Changes to a minibinder against an Agarivorans Tsi6 domain-containing protein

The target was a Tsi6 domain-containing protein from Agarivorans.

Target sequence: MNYSKLSASSGLALVEFSKKNISSIEEAIYDSILAQLTFISDEAKQGRNPRTSLPKGKTFTYGVLASRNFASPEELKLKGLLDEVTSHLYPEDYQ

Starting binder sequence: RRILSEADQEKVLDIIEANDDDPKASASAAGDDSGSLQVKLDDLDDDDDVYLVPLAPSVVGGRTYYPPLVFRRLADGILQFIKINRYRQ

The predicted pose of the binder on its target:
């Protein structure tokens, strides 16, 4: 896992999602995604794999949230940032 | 492998979103000894071992990926989340 790329991509996504500037996105969705990105960013900065740091039975859900709720062009730009995070979080799936 | 019916896909996604209210909390009884998320579907109409829930396409590095959620069937109506698989078309 490239922790530098994971930290950079999650940091960029955090900056953009923190703006909360797309009114069609519910506050609860913003807050959930921000919490997950913060967790990923913090673990990556410490050189830890966020996937193994999650409690048992938990999984990252931001991909499901974006898939179901992001459709407009501006929302899809935010989804693109999440897709970049995912590519560094699950690098074995992007070969 | 089999793609879940549209109705079952919606139920699975609803269950996942309902369990997302505290990403740092310990998983409840939904995790077994495996520790993975489990969902119960009362109307699963097939006996396949692996089920898929498609998600919206993902574009990374100019390539398009179709990332299904992947579940293993543990028992009648009980699916255990394995991973999000990504494949390029």
């Amino acid at each position: 896992m490239n922790y530098s790329k994971l930290s950079a991509s999650s940091g960029l996504a955090l900056v953009e999602f923190s703006k909360k500037n797309i009114s069609s996105i519910e506050e609860a969705i913003y807050d959930s995604i921000l919490a997950q990105l913060t967790f990923i960013s913090d673990e990556a900065k410490q050189g830890r794999n966020p996937r193994t740091s999650l409690p048992k039975g938990k999984t990252f859900t931001y991909g499901v949230l974006a898939s179901r709720n992001f459709a407009s062009p501006e929302e899809l730009k935010l989804k693109g940032l999440l897709d970049e995070v995912t590519s560094h979080l699950y690098p074995e799936d992007y070969q | 492998r089999r793609i879940l019916s549209e109705a079952d896909q919606e139920k699975v996604l609803d269950i996942i979103e309902a369990n997302d209210d505290d990403p740092k909390a310990s998983a409840s009884a939904a995790g077994d000894d495996s520790g993975s998320l489990q969902v119960k579907l009362d109307d699963l109409d097939d006996d396949d071992d692996v089920y898929l829930v498609p998600l919206a396409p993902s574009v990374v590095g100019g390539r398009t990926y179709y990332p299904p959620l992947v579940f293993r069937r543990l028992a009648d109506g009980i699916l255990q989340f394995i991973k999000i698989n990504r494949y390029r078309q």

All structures and effects on binding were computed, and none was measured experimentally.

Design 1 introduced Ala56Pro+Pro57Glu+Ser58Thr into the binder, whose original residues hydrogen-bonded to target Ser67, Lys79 and Asp83, respectively. The changes were predicted to weaken binding greatly. No reliable complex emerged, possibly because moving the proline reshaped a loop that engaged the target through backbone hydrogen bonds.

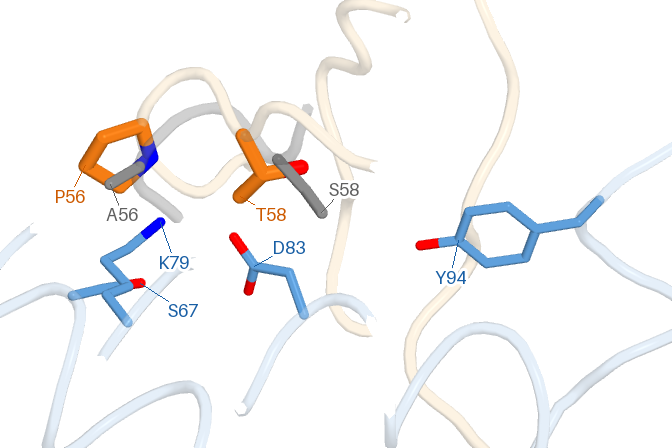
Ser58Thr and Ala56Pro near target Ser67, Lys79 and Asp83, with old side chains gray, new ones orange and target residues blue. In every panel, a dashed line is a polar contact in that particular model; only those that persist from model to model count as bonds in the text.

Design 2 carried Glu17Tyr+Leu37Lys+Tyr65Phe. Glu17, in the binder's first helix, formed a salt bridge with target Arg68, while Leu37 grazed target Gly57 and Thr59, and Tyr65 rested against target Tyr94. What the changes produced was much weaker predicted binding. The binder's placement became uncertain, with the loss of charge beside Arg68 one plausible cause.

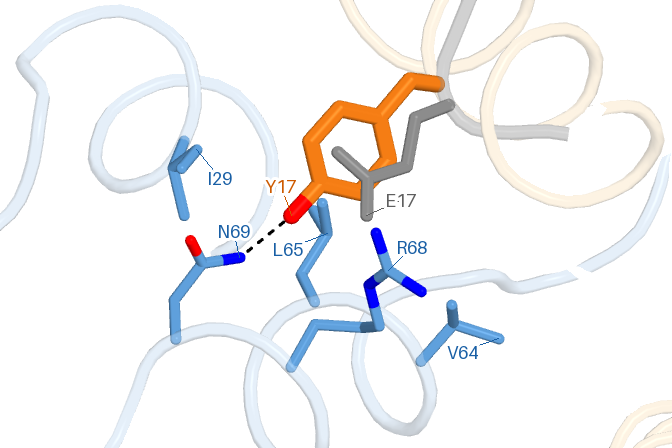
Glu17Tyr near target Leu65, Arg68 and Asn69.

Design 3 combined Glu10Phe+Pro23Val+Phe81Leu. Binder Glu10 also paired with target Arg68, Pro23 lay loosely near target Gln36 and Lys58, and Phe81 contacted target Thr59. Binding was expected to be far weaker than the running best's. No dependable contacts could be assigned, although removing another acidic partner of Arg68 may have contributed.

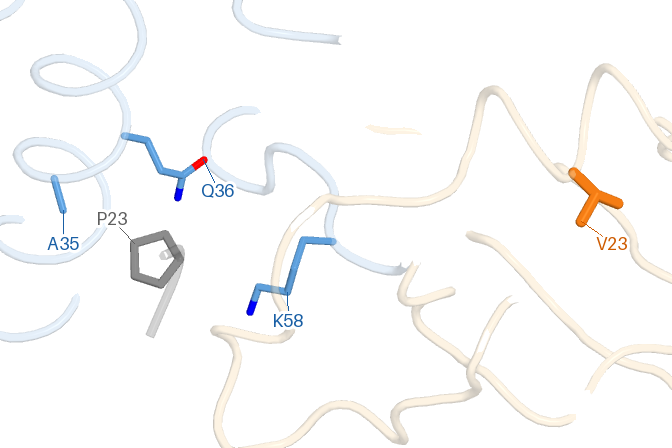
Pro23Val, overlaid on the earlier pose, near target Ala35, Gln36 and Lys58.

In design 4, Glu17Asp+Asp20Tyr+Leu55Gln shortened a partner of target Arg68, replaced an aspartate hydrogen-bonded to target Ser32, Gln36 and Thr61, and removed a leucine lying against target Val64 and Ser67. Much weaker binding was computed. The complex was poorly defined, perhaps because tyrosine crowded a polar site or glutamine suited Val64 poorly.

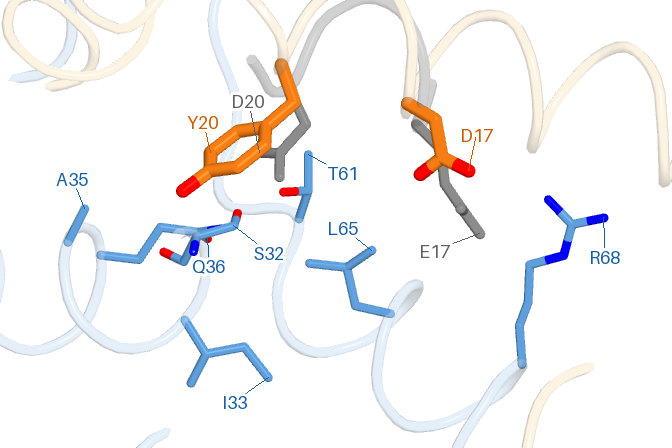
Asp20Tyr and Glu17Asp, overlaid on the earlier pose, near target Ser32, Gln36, Thr61 and Arg68.

Design 5 carried Glu10Trp+Ile16Asn+Gly35Trp. Binder Glu10 paired with target Arg68, Ile16 covered target Thr61 and Val64, and Gly35 shared a backbone hydrogen bond with target Gly57. Recognition was predicted to deteriorate sharply. No trustworthy arrangement was found, and lost charge, lost nonpolar contact or the bulk of tryptophan could each have been responsible.

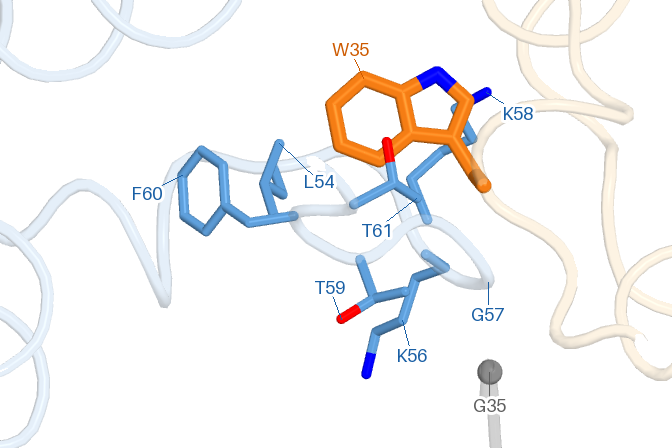
Gly35Trp, overlaid on the earlier pose, near target Lys56, Gly57 and Lys58.

Design 6, Glu10Ala+Leu13Arg+Leu55Val, altered the same glutamate and two binder leucines touching target Val64, of which Leu13 also met target Arg68. Relative to the running best, the modelled association weakened greatly. The binder could not be placed reliably, plausibly because a positive charge had been added beside Arg68 as a negative one was removed.

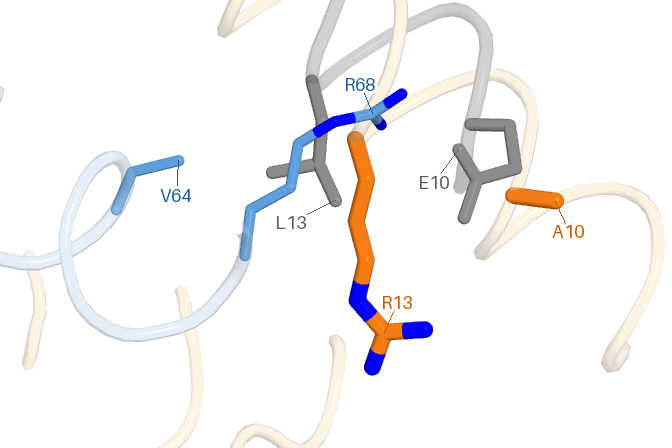
Leu13Arg and Glu10Ala near target Val64 and Arg68.

Design 7 made the single change Asp22Gly at a binder loop position without persistent target contact. Predicted binding was left about unchanged, and the change was not kept. Gly22 brushed target Ser32 and Ala35, and binder Asp21 gained a salt bridge with target Lys58, apparently to little net effect.

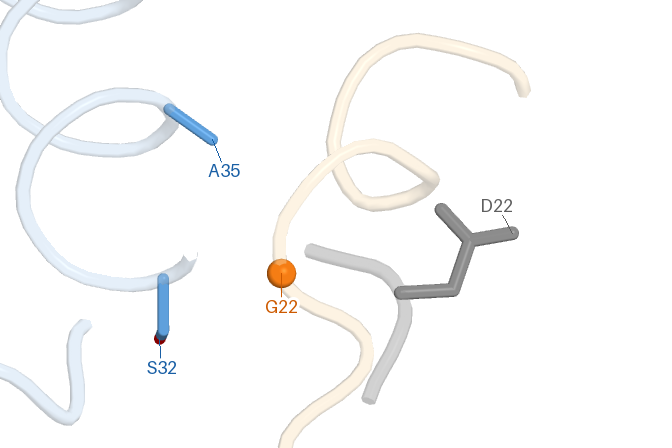
Asp22Gly near target Ser32 and Ala35.

In design 8, Ser36Arg replaced a loop serine that only skimmed target Gly57. The result was essentially unaltered predicted binding, and serine was retained. The arginine found no steady partner, suggesting a peripheral position.

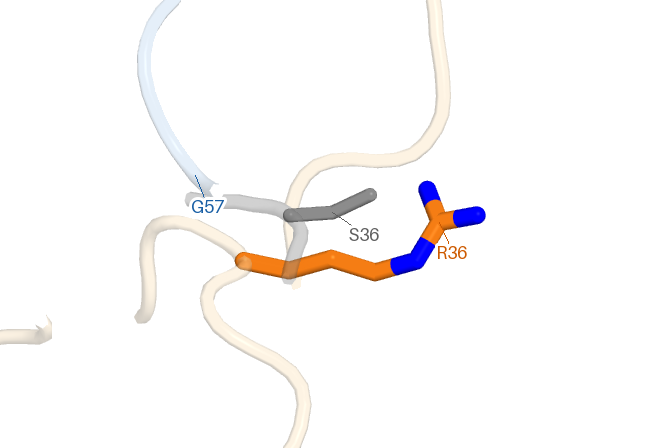
Ser36Arg near target Gly57.

Design 9 carried Leu37Phe, at the loop leucine marginally touching target Gly57 and Thr59. Binding was expected to be on par with the running best's, and the change was dropped. Phe37 settled against Thr59 while binder Phe81 lost that contact, so one ring may simply have substituted for another, despite added contacts elsewhere.

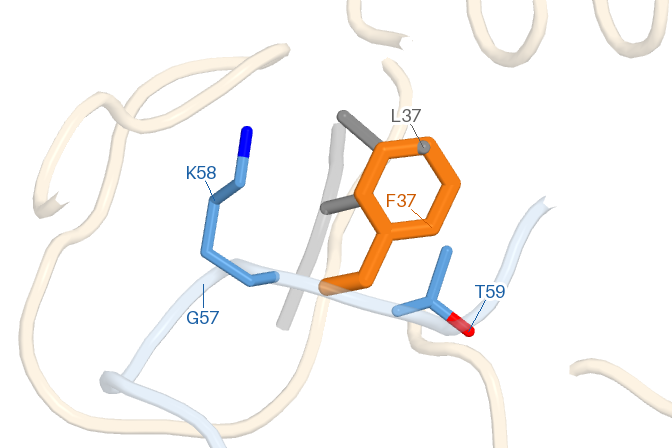
Leu37Phe near target Gly57, Lys58 and Thr59.

Design 10, Leu13Asp+Leu55Asn+Leu69Val, replaced three binder leucines gathered around target Val64. The computation gave far weaker binding, leaving the starting design as the running best. No credible complex formed, probably because polar or shorter side chains could not enclose this hydrophobic residue.

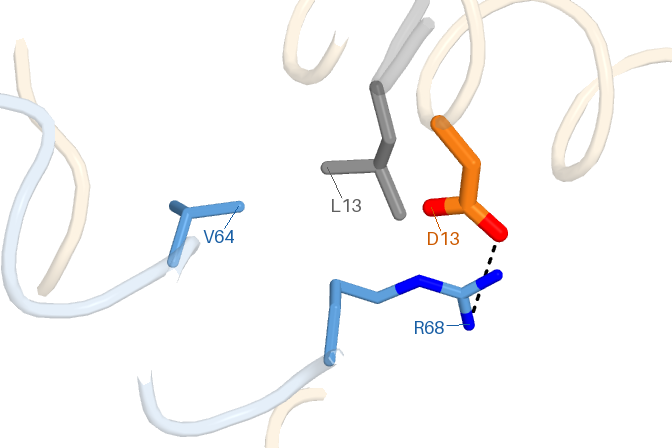
Leu13Asp near target Val64 and Arg68.

In design 11, Pro23Tyr replaced the loop proline lying loosely against target Ala35, Gln36, Leu54, Pro55 and Lys58. Recognition was predicted to improve, and this became the running best. Tyr23 formed a backbone-to-backbone hydrogen bond with target Thr59, binder Lys24 reached target Ser32 and Gln36, and binder Glu17 hydrogen-bonded to target Asn69. Removing proline frees a backbone amide and may have let the loop settle, although valine here had not rescued design 3.

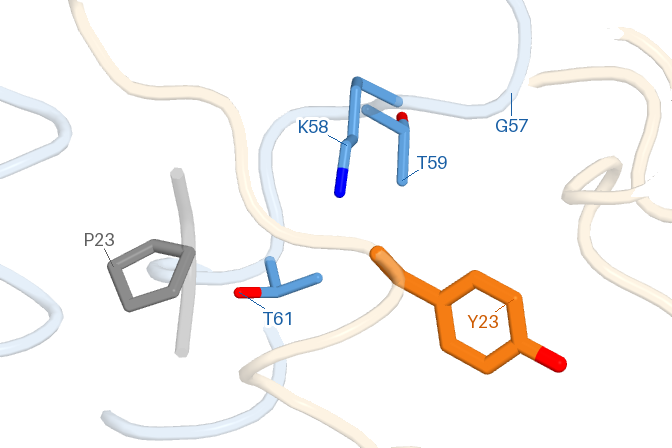
Pro23Tyr near target Lys58, Thr59 and Thr61, with the old binder overlaid on the new pose.

Design 12 repeated Asp22Gly, with binder Asp22 now making a backbone hydrogen bond to target Lys58. Relative to the running best, the modelled association weakened. Binder Asp21 again paired with Lys58, but Tyr23 lost its bond to target Thr59, and Lys24 left target Ser32 and Gln36. Glycine, harmless earlier, seemingly unsettled the rearranged loop.

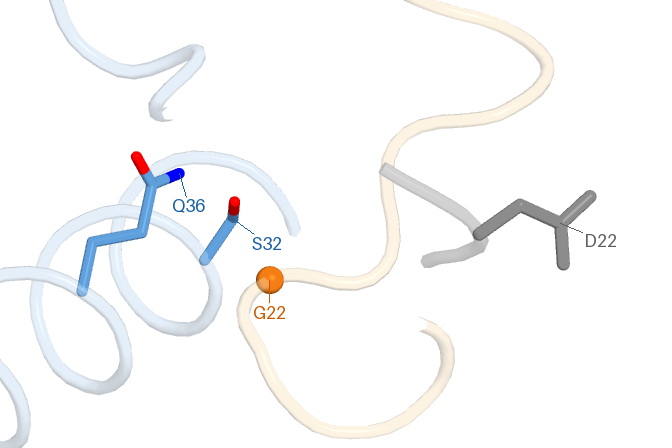
Asp22Gly near target Ser32 and Gln36, with the old binder overlaid on the new pose.

Design 13 combined Asp22Ser+Leu55Met+Ile84Tyr, at residues that respectively bonded to target Lys58, contacted target Val64 and Ser67, and grazed target Asp93. The combination was predicted to weaken binding. Ser22 and Met55 preserved their predecessors' contacts, and Tyr84 met target Tyr90. Losses elsewhere, including the bond from binder Glu17 to target Asn69, may have outweighed the gains.

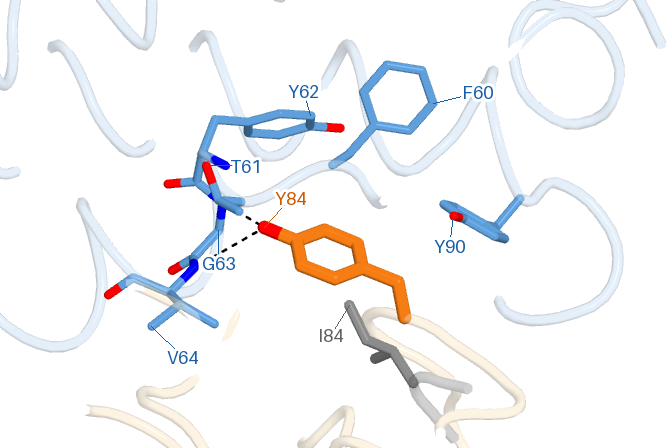
Ile84Tyr with target Tyr62, Gly63, Val64 and Tyr90.

Design 14 carried Asp32Asn+Tyr65Asn+Ile84Lys. Binder Tyr65 lay against target Tyr94, while Asp32 and Ile84 lightly touched target Lys56 and Asp93, respectively. What followed was much weaker predicted binding. Asn32 stayed marginal, Lys84 had no stable partner, and Asn65 made a backbone hydrogen bond to Tyr94, probably a poor replacement for aromatic packing.

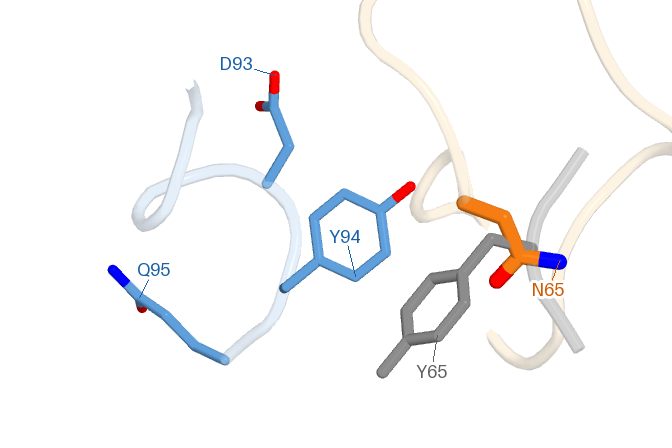
Tyr65Asn near target Asp93, Tyr94 and Gln95.

Design 15 introduced Leu13Gln+Asp14Leu+Tyr65Leu. Binder Leu13 contacted target Val64 and Arg68, Asp14 formed a salt bridge with that arginine, and Tyr65 met target Tyr94. Binding was expected to fall far below the running best's. The arrangement was uncertain, perhaps because hydrophobic, charged and aromatic contacts were disturbed together.

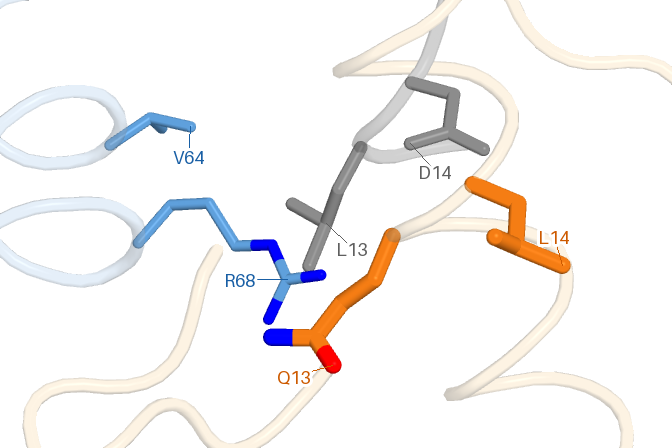
Leu13Gln and Asp14Leu near target Val64 and Arg68.

Design 16 carried Lys24Asn+Pro67Thr+Ala75Asp. Of these binder residues, only Lys24 consistently touched the target, at Ser32 and Gln36. Tighter binding was computed, and all three changes were carried forward. Asn24 hydrogen-bonded to target Ser32 and contacted Gln36 and Thr61, while binder Arg86 gained contacts with target Tyr90 and Asp93. A short amide may suit this polar patch, though its effect was not isolated.

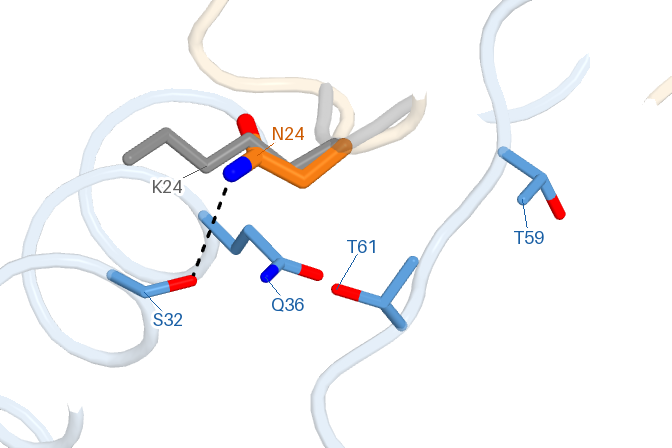
Lys24Asn near target Ser32, Gln36, Thr59 and Thr61.

Design 17 combined Asp22Gly+Ile82Val+Arg86His. Binder Asp22 bonded to target Lys58, Ile82 had no regular partner, and Arg86 lay among target Thr86, Tyr90, Asp93 and Tyr94, forming a salt bridge with the aspartate. Recognition was predicted to improve, making this the running best. His86 kept those neighbours and hydrogen-bonded to Asp93, while binder Ile84 reached target Tyr90 and binder Tyr23 reached target Leu54. Gly22 and Val82 made little or no contact. Histidine may have fitted its site better, but no single change could be credited.

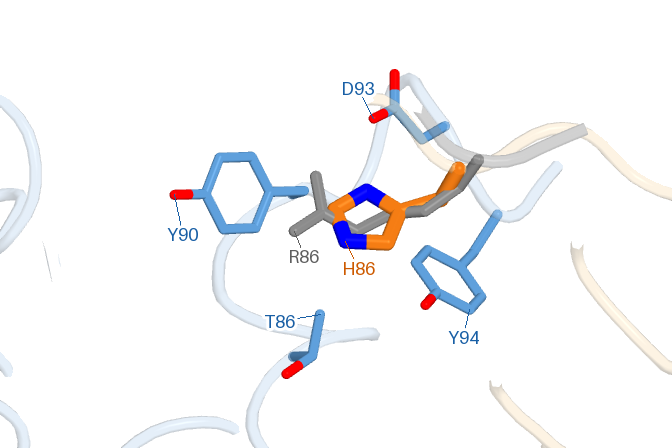
Arg86His near target Thr86, Tyr90, Asp93 and Tyr94.

Design 18 carried Glu17Pro+Pro57Ile+Ser58Asp. Binder Glu17 engaged target Leu65, Arg68 and Asn69, while Pro57 and Ser58 hydrogen-bonded to target Lys79 and Tyr94, respectively. Relative to the running best, the modelled association weakened greatly. No reliable placement remained. Proline removed a partner of Arg68 and may have distorted the helix, and Asp58 may have been repelled by target Asp83.

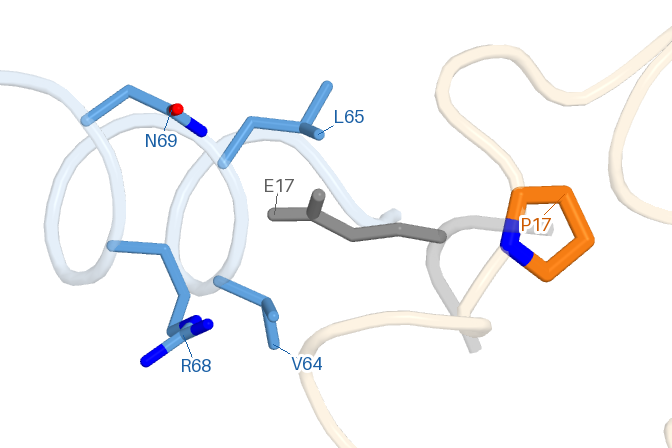
Glu17Pro near target Leu65, Arg68 and Asn69.

Design 19 introduced Asp14Pro+Leu55Ile+Arg63Thr. Binder Asp14 paired with target Arg68, Leu55 contacted target Val64 and Ser67, and Arg63 grazed target Gln95. The changes were predicted to weaken binding greatly. Ile55 kept the leucine's contacts and added target Gly63, while Thr63 had no lasting partner. Pro14 touched Arg68 without a salt bridge, and binder Leu13 lost its backbone hydrogen bond to that residue, suggesting that proline in the helix contributed.

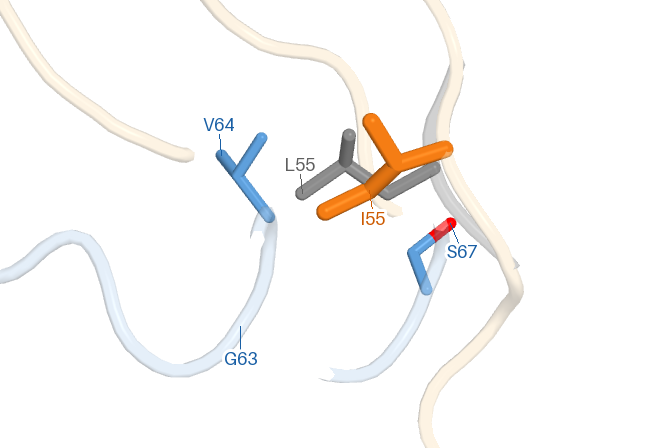
Leu55Ile near target Gly63, Val64 and Ser67.

Design 17 was the best overall, with far stronger predicted binding than the starting design. It contained Asp22Gly+Pro23Tyr+Lys24Asn+Pro67Thr+Ala75Asp+Ile82Val+Arg86His.

Final binder sequence: RRILSEADQEKVLDIIEANDDGYNASASAAGDDSGSLQVKLDDLDDDDDVYLVPLAPSVVGGRTYYTPLVFRRLDDGILQFVKINHYRQ

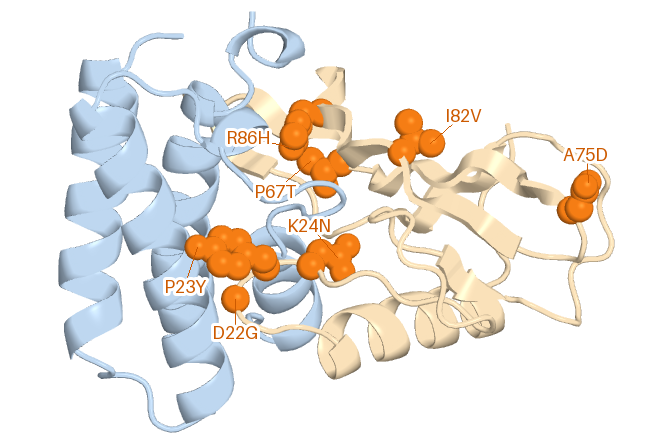
The final complex, with the target pale blue, the binder pale orange and side chains differing from the start shown as orange spheres.

The predictions favored acidic side chains at binder positions 10, 14 and 17 around target Arg68, and aliphatic ones at 13, 16, 55 and 69 around target Val64. In the loop after the first helix, they favored Asp20 hydrogen-bonded to target Ser32 and Thr61, tyrosine at 23 against target Phe39, Leu54 and Lys58, and a small polar residue at 24, which held the backbone bond to target Thr59 in the final complex. Along the target surface from Asp83 to Tyr94, the favored design offered nonpolar Val60 and Ile84, aromatic Tyr65 and hydrogen-bonding His86, while binder positions 56 and 57 made backbone bonds to target Ser67 and Lys79.

The predictions disfavored removing acids near target Arg68, placing polar residues around target Val64, putting proline in the binder's first helix, and altering binder positions 56 to 58 or Tyr65, although each of these lessons rested on combined changes. Glycine at binder position 22 depended on context and was best judged together with its loop.